# Mutating a minibinder against (d)CMP kinase

The target is (d)CMP kinase from Bacteroidota.

Target sequence: MKFHNCKIAITGDLGSGKSTVAQILSGKLGFEIVSTGRIQRQMAERMGLSTLELNQLAEKDPSIDEQIDSIFKSLNEDPNNYIIDSRLAWHFVPSSFKVYLTVDPRTAARRILSDPGRKSEGYHSDAEALALLQARKNSENERFKAIYGVDCADLNNYDLVIDTTDKSPQQVAEIIIQELLKRC

Starting binder: SSSSEEAEGEIDEIFEPMDDLYSDFLREMAQARKKGDHKKAKRATAQYNREQNLLYPLLFKVVEEAQ

Backbone model:
């Protein structure tokens, strides 16, 4: 099946496997992944800044965030196919198929703490690391409410909500593809 | 590392009470989404987020005191 002008916005709970699912979808569908982190790195490179320097500049200059938002909004008019890995993609790209991945918090904790990319003893307490990550996510959600008037945690925002607790990333990607095919 | 098995046990004990809350939240959300009941969906989301937000700071404290 050939897709045209198809945007998949993917977000989800910490530990839901969102990034892995996005990579599998990209490989299966041939869609390019667009993420906030990728845009930030590209912007920093163009400005001759490190990522840290860009973040510091963004604290003083609201036009940085506005430029990032504008890039996501431009995807509505881009006829190419994308997987958009951003917590606000559902809001900025209303044309997208909006997917939210949920996960049971206990399972999420196990997935995050077993990540081989972390040194296994990196923090004194793995539960402390999880608490800090969740606090940061909550702080971001409150900021988004204040700035954009939206609640990213409201699952009514999304077209498809998938519980990933007992599913592999490959199974999750297949569900998304089957739901896409129903809409074509 | 042997510390990863201890962390898994700690995680199980701390998060086990959340299992029912997560299941209940998903069930309530599925009902609300099927019926288009936006008020119910918003209440379910707010309640679940509140319970999560209470848990994670306590987790941080409990782990610090155990270390």

All structures and outcomes here are computed predictions, and none has been tested by experiment.

## 1. E8R + F15P + R33M

These mutations all lie in the binder's first helix. The starting design, our first parent, has no reliable placement on the target, so the old residues have no assignable contacts.

The mutant is predicted to bind worse and is also unplaced. Proline tends to disrupt helices, but its effect cannot be separated from the two charge changes.

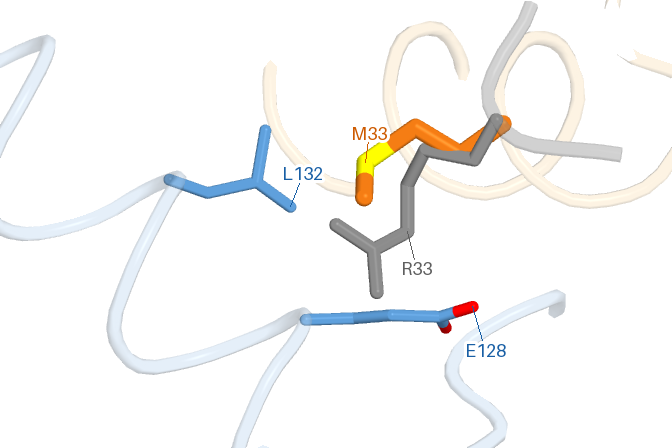
R33M near target E128 and L132, with the old binder overlaid on the new pose, the old side chain gray, the new one orange and target residues blue. Here and below, any dashes link polar atoms that lie close in one sampled model; the description keeps to bonds found in a majority of the models.

## 2. M29F + R33Y + Y48F

Two aromatic rings enter the first helix, and Y48 in the second loses its hydroxyl. None of the old residues has a known partner.

Predicted affinity drops. The model still cannot settle on a pose, so no contact explains the loss.

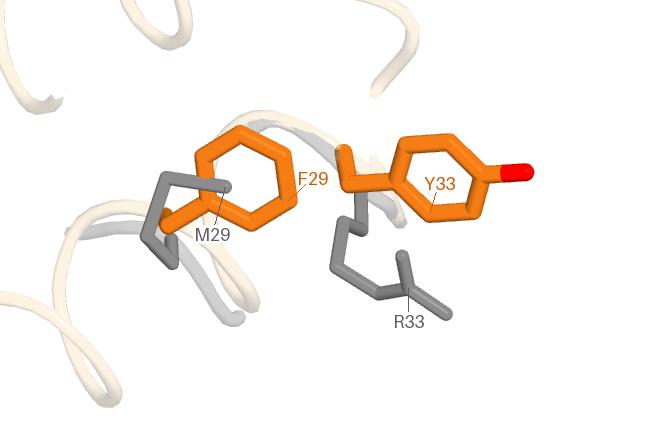
R33Y and M29F, with the old binder overlaid on the new pose and no target residue near enough to draw.

## 3. V63A

This mutation trims a second-helix valine, whose contacts are undefined, to alanine.

Engagement with the target likely fades in the prediction. Alanine offers less nonpolar surface, but without a dependable pose that explanation is a guess.

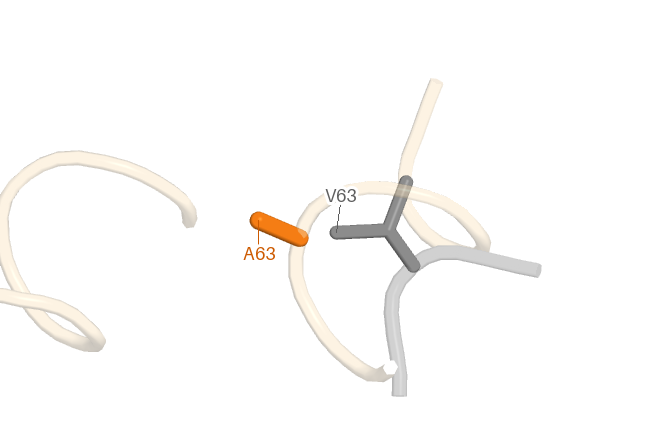
V63A, with the old binder overlaid on the new pose and no target residue within drawing range.

## 4. Q67N

The binder's C-terminal glutamine, with no established partner, keeps its amide but loses one carbon.

Modelled binding suffers. The docking remains uncertain and offers no reason why.

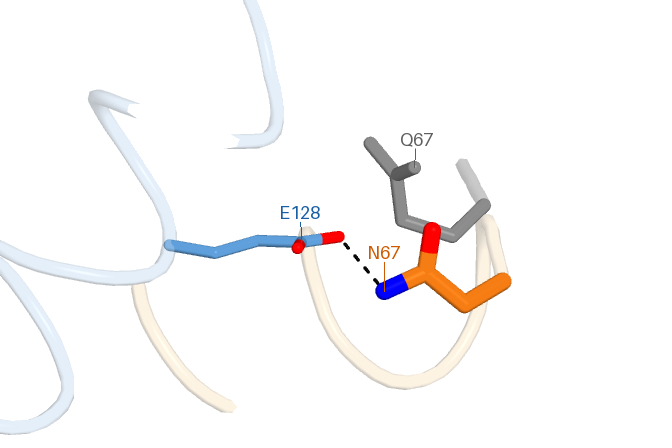
Q67N and target E128, with the old binder overlaid on the new pose.

## 5. I11E

A nonpolar first-helix residue, again without assignable contacts, becomes acidic.

The change is predicted to weaken binding, and no firm pose emerges. A charge would be costly if this position were buried, which we cannot tell.

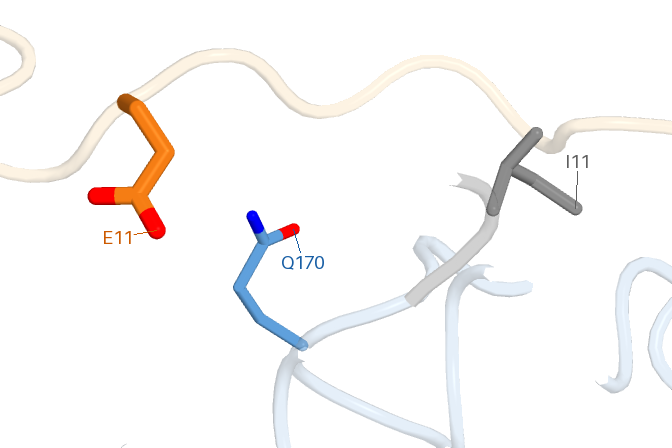
I11E and target Q170, with the old binder overlaid on the new pose.

## 6. Y22F

Y22, in the first helix, keeps its ring and gives up its hydroxyl. What it touches in the parent is unknown.

Expected affinity is compromised. Phenylalanine cannot make the hydroxyl's hydrogen bonds, though this unplaced mutant cannot show whether that matters.

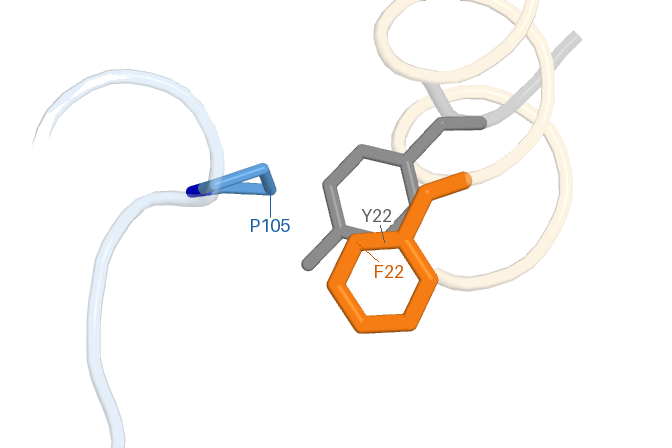
Y22F and target P105, with the old binder overlaid on the new pose.

## 7. I11V + E64Y

I11 shrinks in the first helix, and acidic E64 turns aromatic in the second. Neither has defined contacts.

The mutant is expected to engage the target less well. Its position stays unresolved, and neither mutation can be singled out.

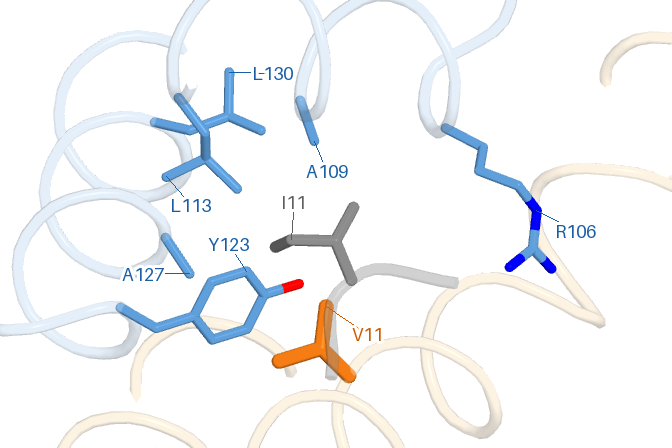
I11V with target R106, A109, L113, Y123, A127 and L130.

## 8. S1G + D19V + A41F

The binder's N-terminus becomes more flexible, D19 in the first helix loses its charge, and A41 in the second gains a ring. No partners can be named for the originals.

Binding worsens in the model, again with no trustworthy interface to interpret. The starting design remains the parent.

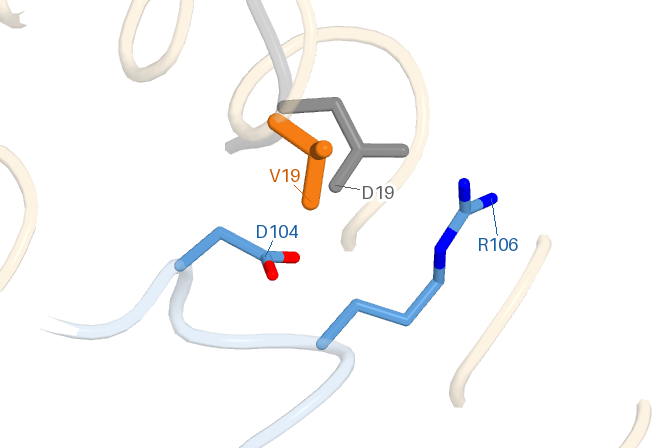
D19V with target D104 and R106.

## 9. D19E + F60L

The acid at position 19 grows by one carbon, while F60 in the second helix becomes a smaller, branched leucine. Neither old residue has reliable contacts.

Together they are predicted to make the design bind far better, and this mutant becomes the parent.

A credible pose now appears. Binder E19 packs against target R106 and forms a salt bridge with it, despite lying near the like charge of target D104. Binder L60 rests on target A131 and L132, in a helix. Extra reach may help the acid, and leucine may fit that nonpolar patch better, but the two share the credit.

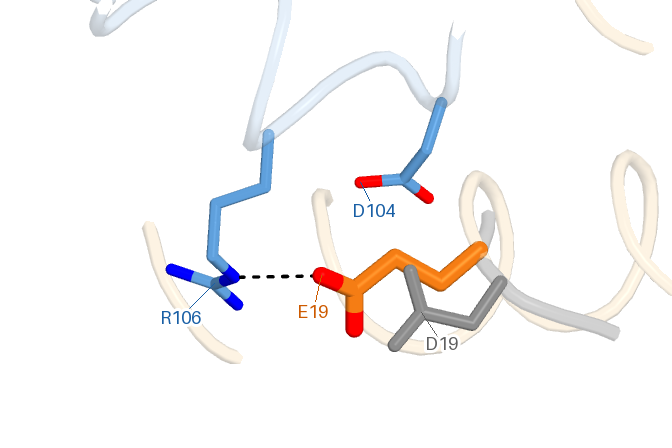
D19E with target D104 and R106.

## 10. Q52N

Q52, in the binder's second helix, only grazes target P105. The mutation shortens it by one carbon.

Predicted affinity falls sharply, so Q52 stays.

N52 has no lasting target contact. Elsewhere, binder H38 loses its backbone hydrogen bond to target N156, and binder L59 leaves target A127. New hydrogen bonds join binder R33 to the target's Y158 backbone and binder Q67 to target E128. The lost graze hardly explains so large a drop; the scattered changes suggest that the whole binder shifts.

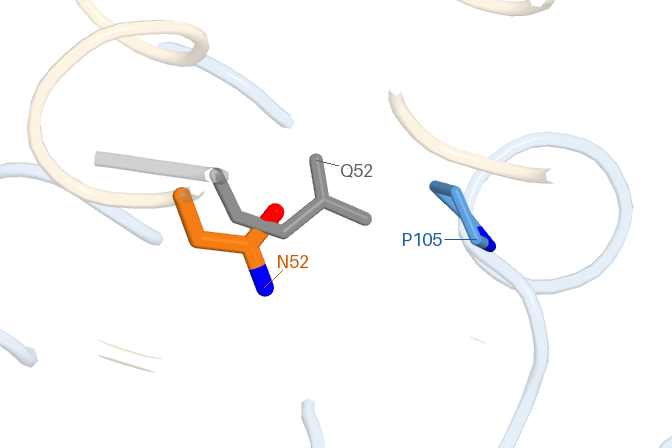
Q52N with target P105.

## 11. T45S

Binder T45, in the second helix, packs against target D154 and L155. Serine keeps its hydroxyl and drops its methyl group.

Engagement with the target likely intensifies, according to the model, and S45 is carried forward.

S45 hydrogen-bonds to the backbone of target L155. Binder R33 gains bonds to the backbone at target L155 and Y158, while binder L59 loses its packing on target A127. Removing the methyl may let the binder settle where its polar groups can reach the target's main chain.

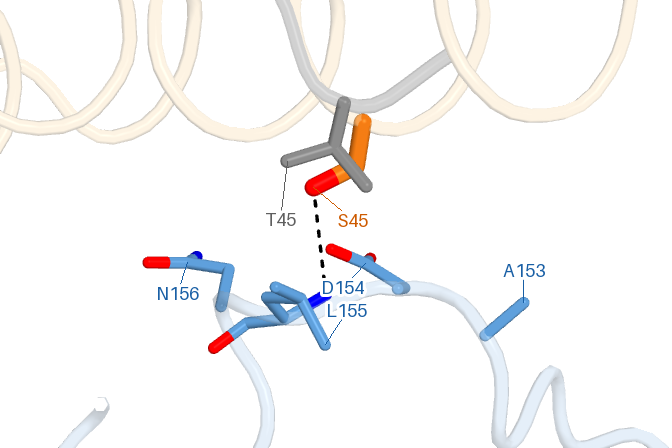
T45S with target A153, D154, L155 and N156.

## 12. L26K

L26, in the binder's first helix, lies against D163 on a target strand. Lysine puts a positive charge beside that acid.

Predicted binding suffers, and the parent is kept.

K26 retains the packing and forms a salt bridge with D163, and binder N49 now touches target A153. However, binder E19 loses its salt bridge to target R106. The new ion pair may not repay that loss or the cost of stripping water from lysine.

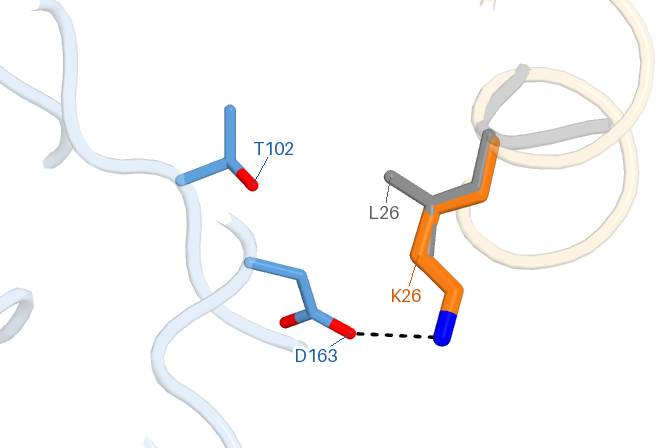
L26K with target T102 and D163.

## 13. E19D + Y48G

Binder E19, which pairs with target R106 near D104, returns to aspartate. Y48, which brushes target P105 from the second helix, loses its side chain.

The mutant is predicted to bind far worse and is set aside.

It no longer has a convincing pose. The shorter acid may struggle to reach R106, but glycine could also destabilize the helix, so this does not isolate position 19.

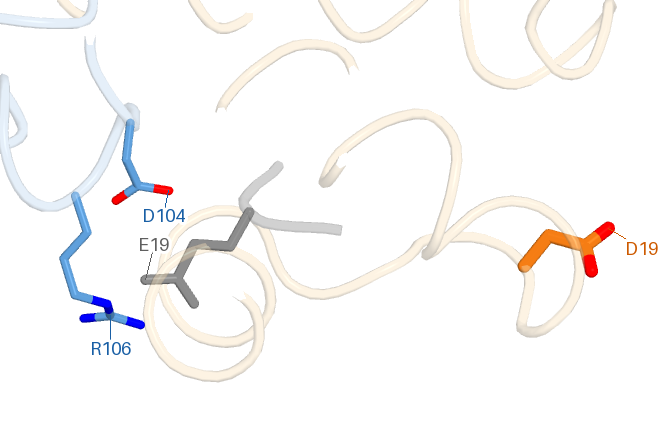
E19D with target D104 and R106, the mutant overlaid on the parent's pose.

## 14. L60W

Binder L60 sits on target A131 and L132. Tryptophan replaces it with a much larger, rigid ring system.

Computed affinity is severely compromised, so leucine stays.

W60 touches both residues and target E128 as well, yet the broader contact does not pay. The site probably suits a compact side chain, which would also fit the earlier gain when F60 was replaced alongside D19.

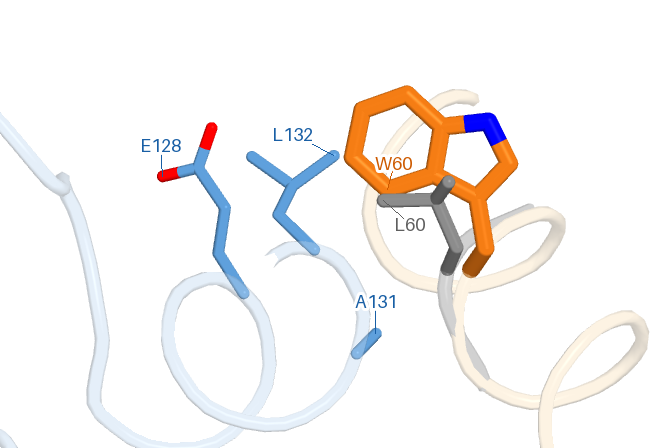
L60W with target E128, A131 and L132.

## 15. K42H

K42, in the binder's second helix, forms a salt bridge with D154 in a target loop. Histidine is shorter and usually neutral.

The model suggests stronger engagement, and H42 joins the parent.

H42 hydrogen-bonds to the same aspartate. It may hold this partner with less loss of flexibility and a smaller desolvation cost than lysine.

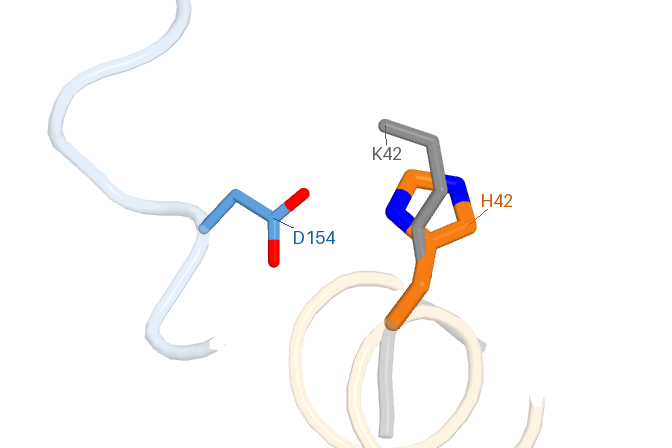
K42H with target D154.

## 16. E16N + L26M + M29F

All three positions are in the binder's first helix. E16 only skims target R106, L26 packs on target D163, and M29 makes marginal contact with target L155.

Predicted binding improves, and all three are carried forward.

N16 hydrogen-bonds to R106, M26 spans target T102 and D163, and F29 covers target L155, N156 and V161. Binder H38 again has a backbone bond to N156, and binder S45 gains one to the backbone of target A153. Packing is lost between binder R33 and V161, and between S45 and target D154.

Fuller coverage of the surface plausibly helps, though no single mutation can claim the gain. M29F also appeared in mutant 2, which fared worse with different companions and an unplaced parent.

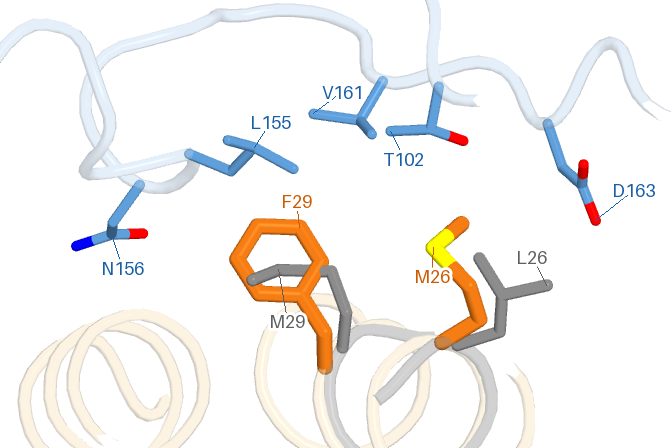
L26M and M29F with target T102, L155, N156, V161 and D163.

## 17. Y22K + F25M

Two first-helix rings become flexible chains. Binder Y22 packs against target T102, V103, D104, P105 and D163, and hydrogen-bonds to T102, D163 and the V103 backbone. Binder F25 rests on target L155.

The pair is predicted to make binding far worse, and the parent stands.

K22 forms salt bridges with D104 and D163 but loses the tyrosine's hydrogen bonds and its packing on P105 and D163. M25 still touches L155. Elsewhere, binder F15 leaves target A109, M26 leaves D163, and R33 loses its bond to the target's D159 backbone, while N49 gains contact with target A153. Losing Y22 is the likelier cause, although F25M may contribute.

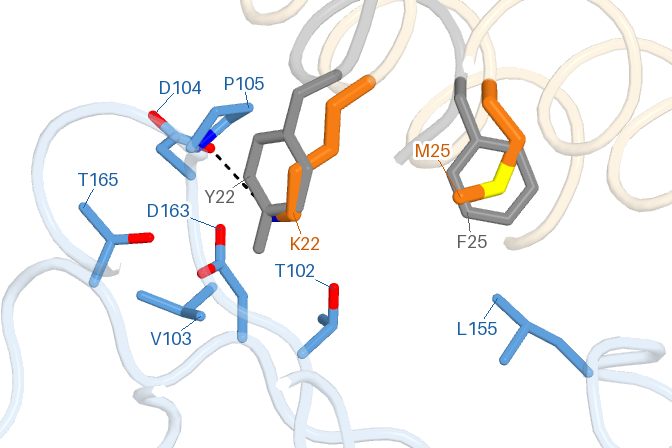
Y22K and F25M with target T102, V103, D104, P105, L155, D163 and T165.

## What the predictions favor

The best design is mutant 16, which carries E16N + D19E + L26M + M29F + K42H + T45S + F60L. It has a confidently modelled interface and is predicted to bind far better than the start.

Final binder: SSSSEEAEGEIDEIFNPMEDLYSDFMREFAQARKKGDHKKAHRASAQYNREQNLLYPLLLKVVEEAQ

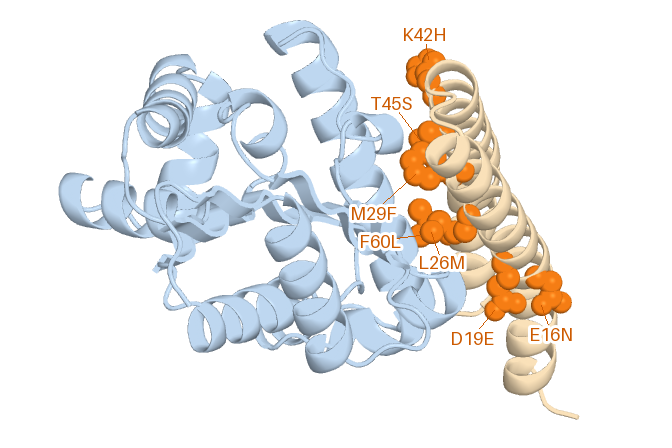
The final complex, with the target pale blue, the binder pale orange and side chains that differ from the start as orange spheres.

Around target T102 to R106, the predictions favor tyrosine at binder position 22, which combines ring packing with hydrogen bonds, and uncharged methionine at 26. Binder D12, N16 and the long acid E19 meet target R106, while F15 covers target P105, A109, A127 and L130.

Along target A153 to V161, the favored mix is aromatic packing from binder F25 and F29, histidine at 42 for target D154, and a small serine at 45. That serine joins binder R33 and N49 in bonding to the target's backbone.

Against the target helix bearing A131 and L132, the model prefers leucine at binder position 60, with Y56, L59 and V63 packing nearby. Several of these roles rest on modelled contacts or grouped mutations, so the clearest preferences are the isolated ones: H42, S45, Q52 and L60.

The predictions argue against tryptophan at 60, shortening Q52 despite its faint contact, and combining a shorter acid at 19 with glycine at 48. They also discourage lysine at 26, or at 22 alongside F25M: on this target, a new salt bridge does not appear to make up for the contacts it displaces.